# Side-chain preferences of a minibinder against the ribonuclease VapC

The target was the ribonuclease VapC from Actinomycetes, possibly a single domain of it: MIATVLDTGPVVAALNANDRRHAECASLPVSLKGRRLLPSPVLTEVCWLLERWPEAEAPFLEQVARGTFELVRLTSADLNRMAELVRRYADFPFGSVDASVIAIAERFRVDRVATIDRRHFSVVRPSHVPALTLLP

The starting design was a minibinder of 86 residues: MDEDEAVREILRLAREMRDADVEEIVEVFQRAKKLLKKIKRNGEDPEEIVREAFELLPEESDDDDDDKDALADTFMIYRLMAKMMN

Modelled complex:
Amino acid sequence: MIATVLDTGPVVAALNANDRRHAECASLPVSLKGRRLLPSPVLTEVCWLLERWPEAEAPFLEQVARGTFELVRLTSADLNRMAELVRRYADFPFGSVDASVIAIAERFRVDRVATIDRRHFSVVRPSHVPALTLLP
Amino acid sequence: MDEDEAVREILRLAREMRDADVEEIVEVFQRAKKLLKKIKRNGEDPEEIVREAFELLPEESDDDDDDKDALADTFMIYRLMAKMMN
Repeated sequence: MIATVLDTGPVVAALNANDRRHAECASLPVSLKGRRLLPSPVLTEVCWLLERWPEAEAPFLEQVARGTFELVRLTSADLNRMAELVRRYADFPFGSVDASVIAIAERFRVDRVATIDRRHFSVVRPSHVPALTLLP
Repeated sequence: MDEDEAVREILRLAREMRDADVEEIVEVFQRAKKLLKKIKRNGEDPEEIVREAFELLPEESDDDDDDKDALADTFMIYRLMAKMMN
């Protein structure tokens, strides 16, 4: 399956022309091949960060509604796995939103993650592959 | 709105969010955010209200899928929203 799991950073950067990572992230909604998996915690965080910027939030929500960003709801198994990850990487720290990206990647057996937080995601050892491929 | 009413509203909206499809999820998400903001404006702690509502859910339910497993994703969303308000 061709898919990428999306973290918050690239999504916000793609939508905000003033973000220093905007140029790298702006084409992600279109250039990523296959499915673009958006964990529900990432949806929540993006919407919270953009709540005062309707010119960015509205297009994002339209992309979710259309399935351009495919909303992925968490299962209880995902939440248990996220708790394990948060405990294992407590010293970073590795937050629950980042943990949801990993849990979804593991459940869908996806090795590609879009993130600008390469330090956290390069150190994480997922259960399904030796290492994640981080984009951009 | 008092604490008991806030808990009931959180539970009611959680069931709507659990059942929401892709077309409905955006609207229900916005209503949840508005409800949590109202709870905070009334001087109550949104994180505490969300915790109380979750603890009222049964560990297992034979019927309407109103147990903690069925609403796990929804309450993760609520906890994140409440946390970001603080």

The site on the target was largely helical. One stretch ran from Ser40 to Glu51 and included Pro41, Thr44 and Trp48, and another carried Glu57, Leu61, Val64 and Ala65. Beside them lay Leu71 on a strand, Arg73 and Leu74 in a loop, and further helical residues including Leu79 and Val97.

The binder approached mainly through two helices. Helix 2 presented Val22, Ile25, Val26 and Phe29, followed by Lys33 and Lys37, which formed salt bridges to target glutamates. Helix 4 presented Met76, Ile77, Leu80, Met81, Met84 and Met85, with polar contacts from Asp69 and Asp73. Met17, in helix 1, hydrogen-bonded through its backbone to the target's Arg73.

All structures, and all verdicts on whether binding rose, fell or held, came from computation rather than measurement. Each mutant was made from the best design so far, called the reference, and compared with it.

## The Trp48 face and helix 2

Mutating methionine 81 to alanine gave a predicted loss. In helix 4 of the binder, the methionine had rested against the target's Trp48, whereas alanine only grazed Thr44. The binder's Met84 also lost its contact with Thr44. A methyl group was probably too short to replace a long, flexible side chain against the indole ring, and the starting design remained the reference.

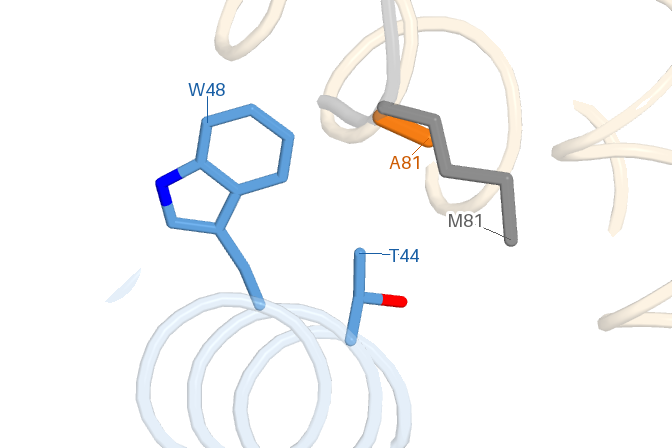
Methionine 81 to alanine near Thr44 and Trp48, with the old side chain in gray, the new one in orange and target residues in blue. Only one of the repeated predictions is pictured each time, with dashes for its possible hydrogen bonds; some don't hold up in repeat predictions, and the text doesn't count them.

A mutant combining phenylalanine 29 to tyrosine with methionine 84 to glutamate was predicted to bind worse, and it could not be placed reliably on the target. Phe29 in helix 2 had lain against the target's Thr44 and Cys47, and Met84 in helix 4 against Thr44, Glu45 and Trp48. Burying a hydroxyl, or bringing a carboxylate near Glu45, could each have been costly, but their effects were not separated.

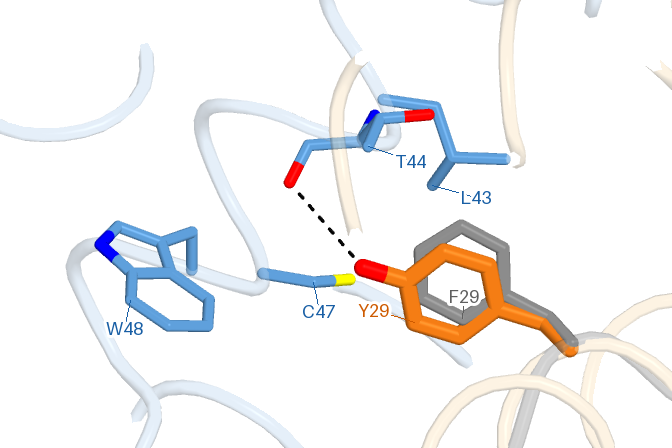
Phenylalanine 29 to tyrosine, with the target's Leu43, Thr44, Cys47 and Trp48.

Predicted binding was greatly reduced when valine 22 to leucine was paired with alanine 72 to glutamate. Val22 had sat against the target's Ala65, while Ala72 in helix 4 had only brushed Ser76 and Leu79. No dependable model of the complex emerged. Both replacements were larger and one was charged, so crowding or poor solvation was plausible, although neither mutation could be singled out.

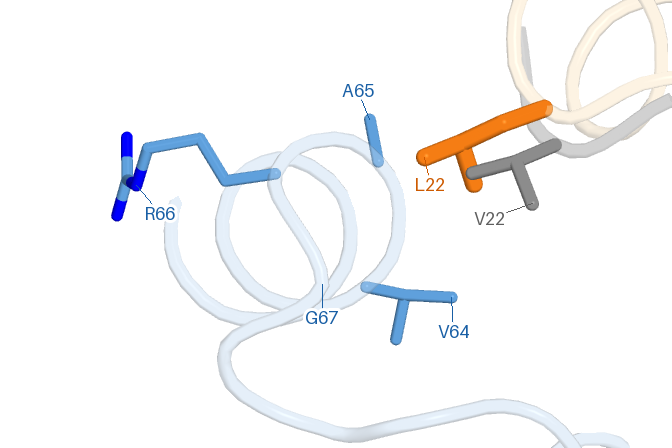
Valine 22 to leucine, laid onto the reference pose beside the target's Val64, Ala65, Arg66 and Gly67.

With valine 26 to isoleucine, the modelled interaction became much stronger. Valine had reached the target's Leu61, and isoleucine extended the contact to Val64 and Ala65. The binder's Val22 also gained Val64 and Leu71. The added carbon apparently filled out a nonpolar patch while keeping the branched shape of the side chain. The gain came despite the loss of hydrogen bonds from the binder's Asp69 and Asp73 to the target's Ser76 and Ser40. This mutant became the reference.

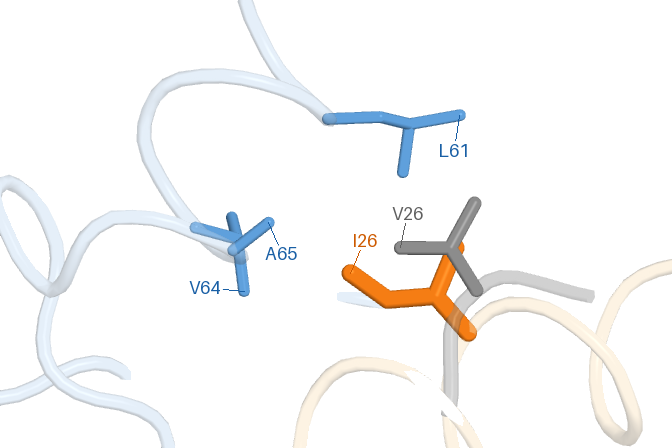
Valine 26 to isoleucine, with the target's Leu61, Val64 and Ala65.

## Helix 4 and the edge near Ala65

Changing methionine 85 to serine weakened the modelled interaction. Met85, near the binder's C-terminus, had leaned on the target's Trp48, which serine scarcely reached. The binder's Ile77 also came away from Pro41 and Thr44. New contacts from Lys33 to the target's Cys47 and Glu51 did not compensate, suggesting that nonpolar cover of the tryptophan was worth more.

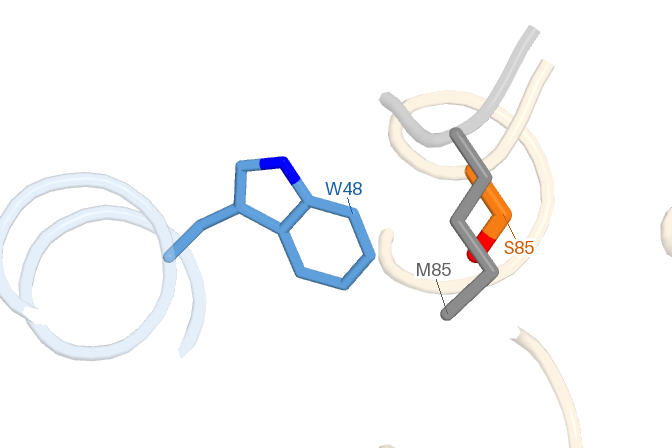
Methionine 85 to serine beside the target's Trp48.

Valine 22 to methionine, together with methionine 81 to glutamine, produced a large predicted loss and left the binder's placement uncertain. In this reference, Val22 had nestled among the target's Val64, Ala65 and Leu71, and Met81 had touched Thr44. Both longer residues tried at position 22 had thus fared badly, consistent with limited room there. Each came with a second mutation, however, and here the polar amide at position 81 could also have been responsible.

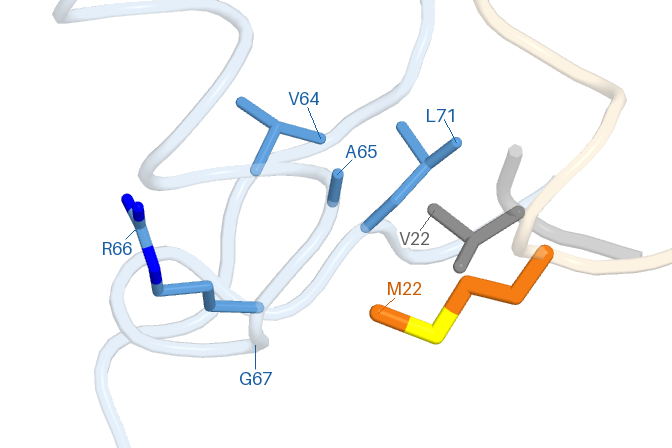
Valine 22 to methionine, laid onto the reference pose with the target's Val64, Ala65, Arg66, Gly67 and Leu71.

The mutant carrying methionine 76 to glutamate was predicted to bind far worse. Met76, in helix 4, had occupied a nonpolar surface formed by the target's Pro41 and Leu79, and the mutant yielded no trustworthy pose. A carboxylate in that setting would probably have had to shed water without finding a charged partner.

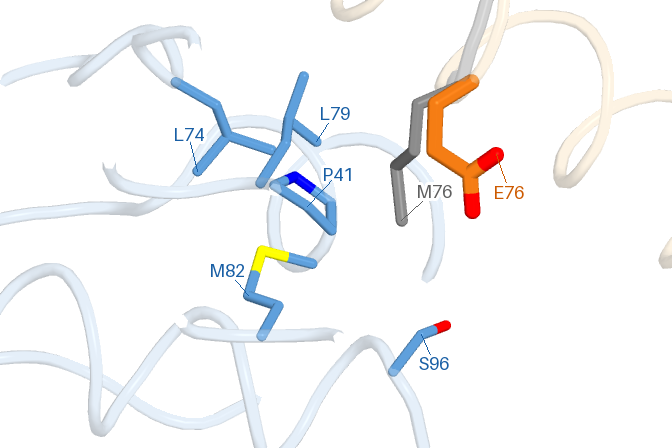
Methionine 76 to glutamate, laid onto the reference pose among the target's Pro41, Leu74, Leu79, Met82 and Ser96.

A large predicted loss followed the mutation of glutamate 23 to tyrosine. The glutamate, in helix 2, had only skimmed the target's Ala65, and the ring made fuller contact with it. At the same time, the binder's Ile26 lost Val64 and Ala65, and Val22 lost Leu71. The bulky ring may have displaced its neighbours from their nonpolar patch, a cost that new hydrogen bonds from the binder's Asp73 did not repay.

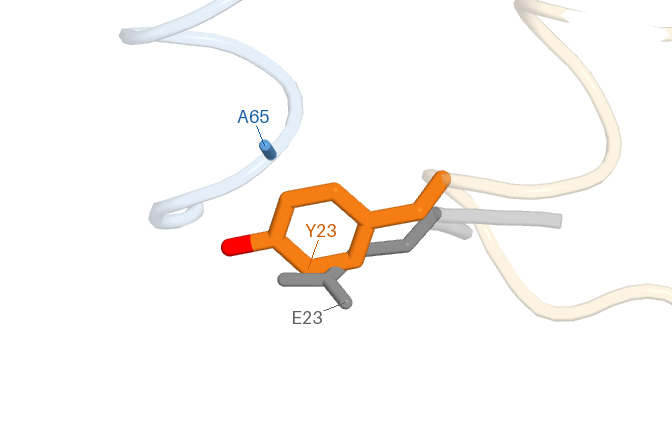
Glutamate 23 to tyrosine beside the target's Ala65.

## The Arg73 loop and the helix from Ser40 to Glu51

When arginine 18 to aspartate was combined with threonine 74 to glutamine, the modelled interaction became much weaker. Arg18 in helix 1 had lightly touched the target's Arg73, while aspartate made no persistent contact despite its complementary charge. Thr74 in helix 4 had hydrogen-bonded to the same arginine, which glutamine merely grazed. The binder's Val22 also lost Ala65 and Leu71. The lost bond and looser packing may both have contributed, and the effect could not be assigned to either mutation.

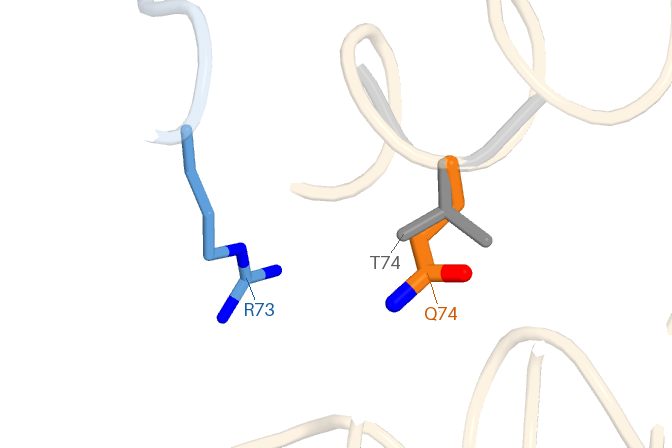
Threonine 74 to glutamine beside the target's Arg73.

Isoleucine 26 to arginine with aspartate 73 to glutamate was predicted to bind far worse. Arginine kept the contact with the target's Leu61 but gave up Val64 and Ala65. The binder's Glu73 hydrogen-bonded to Ser40 and the Leu74 backbone, but lacked the salt bridge that aspartate had made to the target's Arg73. A charge on the nonpolar patch was a likely liability, given the earlier result at position 26, although this mutant did not isolate it.

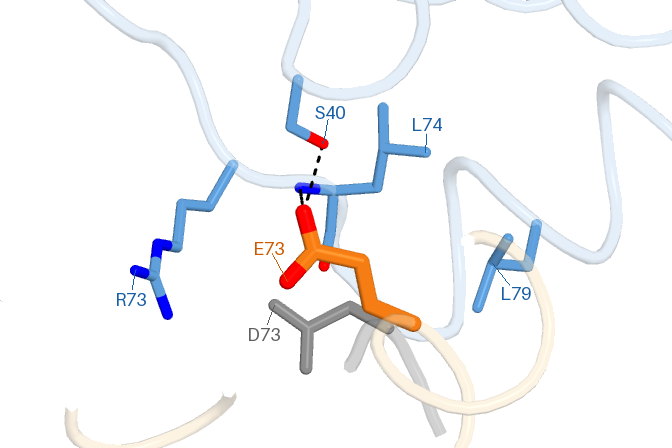
Aspartate 73 to glutamate, with the target's Ser40, Arg73, Leu74 and Leu79.

Predicted binding was reduced by mutating methionine 85 to glutamate. The contact with the target's Trp48 disappeared, and the new carboxylate lay close to the like charge of Glu51. The binder's Met76 and Ile77 also drew away from Pro41. Repulsion may have played a part, but uncharged serine had also been unfavourable, so loss of packing against Trp48 was the simpler shared explanation.

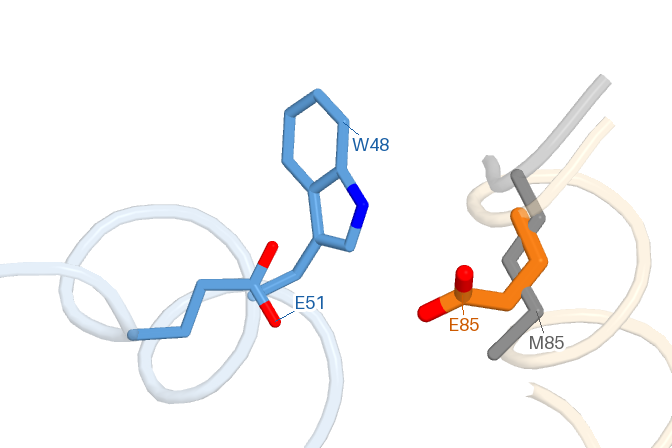
Methionine 85 to glutamate, with the target's Trp48 and Glu51.

For isoleucine 77 to glutamate, the result was a large predicted loss, with no reliable binding mode. Ile77, in helix 4, had fitted against the target's Ser40, Pro41 and Thr44. Although serine and threonine could in principle donate hydrogen bonds to a carboxylate, the outcome suggested that this surface was better matched by a hydrocarbon side chain.

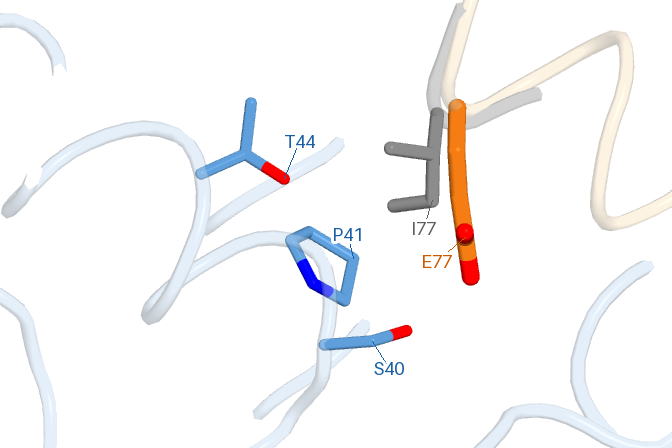
Isoleucine 77 to glutamate, laid onto the reference pose with the target's Ser40, Pro41 and Thr44.

## The Leu71 strand and the surrounding rim

Mutating isoleucine 25 to tyrosine brought a predicted gain. The ring, in helix 2, kept the contacts with the target's Leu71 and Arg73 and also reached Leu43. The backbones of the binder's Arg18 and Ala20 formed hydrogen bonds to Arg73, while Thr74 lost its own. Position 25 appeared to have room for an aromatic ring that could span the leucines and lie along the arginine. The mutant became the reference, carrying both Tyr25 and Ile26.

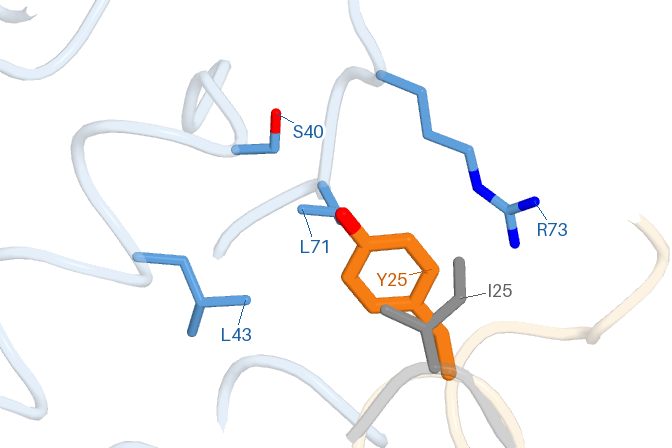
Isoleucine 25 to tyrosine, with the target's Ser40, Leu43, Leu71 and Arg73.

The modelled interaction grew stronger with lysine 33 to arginine and methionine 84 to leucine. Arg33, in helix 2, retained the salt bridge to the target's Glu57 and added a hydrogen bond to the Cys47 backbone. Leu84 gave up Thr44 but stayed against Trp48, to which its backbone now hydrogen-bonded. The binder's Thr74 also regained its bond to Arg73. Either the extra donors of the guanidinium group or the fit of the leucine could have helped, and both mutations passed into the new reference.

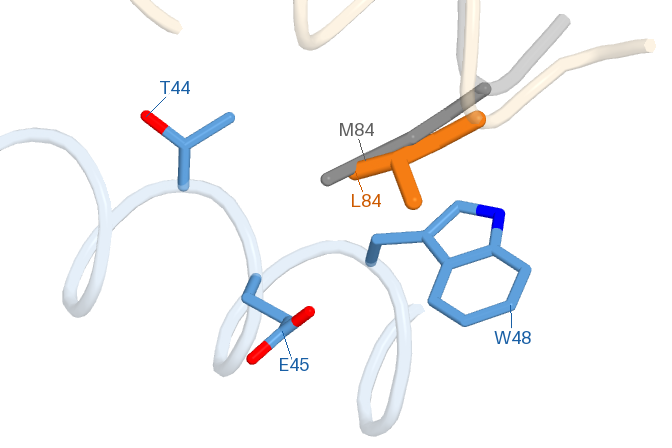
Methionine 84 to leucine, with the target's Thr44, Glu45 and Trp48.

Glutamine 30 to isoleucine, made together with methionine 76 to tyrosine, left predicted binding essentially unchanged. Position 30 in helix 2 only brushed the target's Leu61 with either residue. Tyr76 kept Pro41 and Leu79, added Leu74, Met82 and Ser96, and hydrogen-bonded to that serine. The contacts did not explain why this wider footprint brought no gain. Position 76 seemed to tolerate a large uncharged residue, but the reference was retained.

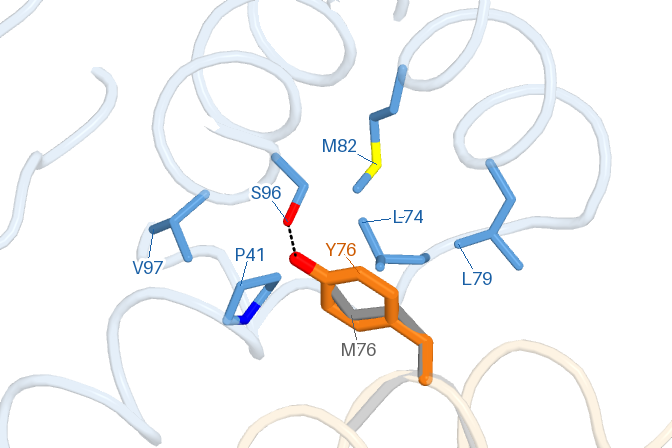
Methionine 76 to tyrosine, with the target's Pro41, Leu74, Leu79, Met82, Ser96 and Val97.

Predicted binding was also about the same after mutating glutamate 23 to glutamine and arginine 33 to glutamine. Gln23 skimmed the target's Ala65 as glutamate had, suggesting that the earlier difficulty with tyrosine arose from bulk rather than loss of charge. Gln33 lost the bonds to Cys47 and Glu57 and only grazed the cysteine. Unless the mutations offset each other, those polar bonds contributed little. Neither mutation was kept.

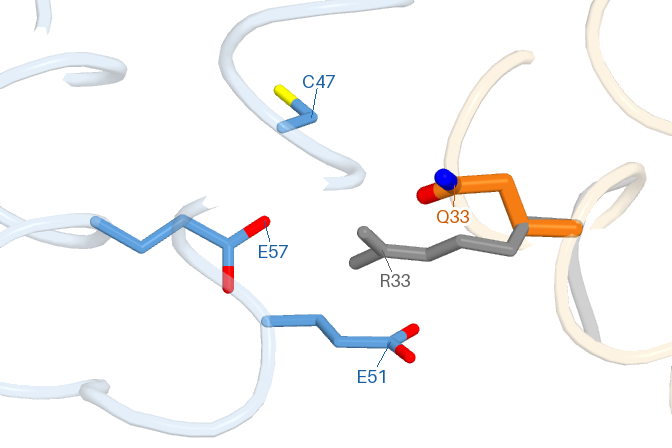
Arginine 33 to glutamine, with the target's Cys47, Glu51 and Glu57.

Methionine 17 to phenylalanine with arginine 18 to proline made no appreciable difference to the modelled interaction. In helix 1, Phe17 preserved the backbone hydrogen bond to the target's Arg73, while Pro18 lost its equivalent. The binder's Ala20 gained such a bond, and Asp73 and Thr74 lost their polar links to the arginine. Arg73 appeared able to exchange partners at little cost, and the reference stood.

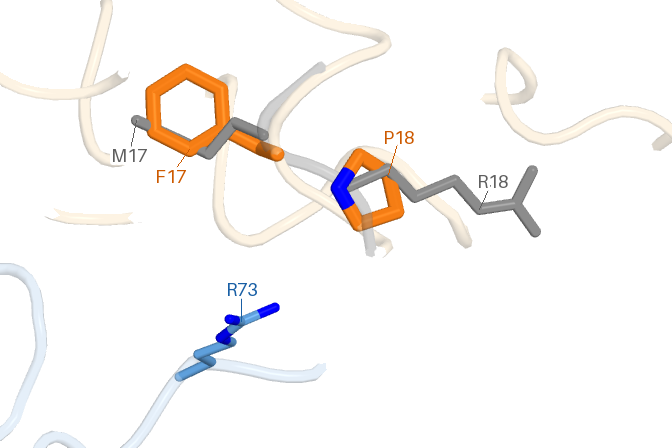
Methionine 17 to phenylalanine and arginine 18 to proline beside the target's Arg73.

## The interface as a whole

The best design overall carried isoleucine 25 to tyrosine, valine 26 to isoleucine, lysine 33 to arginine and methionine 84 to leucine. It was predicted to bind far better than the starting design, with a confidently modelled interface.

Its sequence was: MDEDEAVREILRLAREMRDADVEEYIEVFQRARKLLKKIKRNGEDPEEIVREAFELLPEESDDDDDDKDALADTFMIYRLMAKLMN

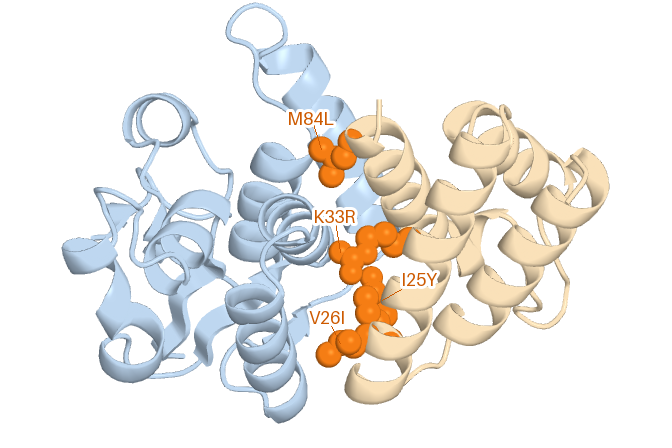
The final complex, with the target in pale blue, the binder in pale orange and side chains that differ from the start as orange spheres.

The predictions favoured a largely nonpolar core shared between helices 2 and 4 of the binder. In helix 2, the best-supported choices were isoleucine at position 26, against the target's Leu61, Val64 and Ala65, and tyrosine at 25, against Leu43, Leu71 and Arg73. Val22 and Phe29 completed this face, although alternatives to them were tested only in double mutants.

In helix 4, the predictions favoured uncharged, hydrophobic side chains at positions 76 and 77, around the target's Pro41, beside Leu80, which was never varied. Near Trp48 and Thr44, they favoured methionine at 81 and 85 and leucine at 84, the last introduced only alongside Arg33. Polar contacts to the target's Arg73 and Glu57 lined the core but seemed more negotiable.

The predictions argued against glutamate at positions 76, 77 and 85, short side chains at 81 and 85, and a bulky ring at 23. Less certainly, they also disfavoured a longer residue at 22 and a charge at 26 or 84.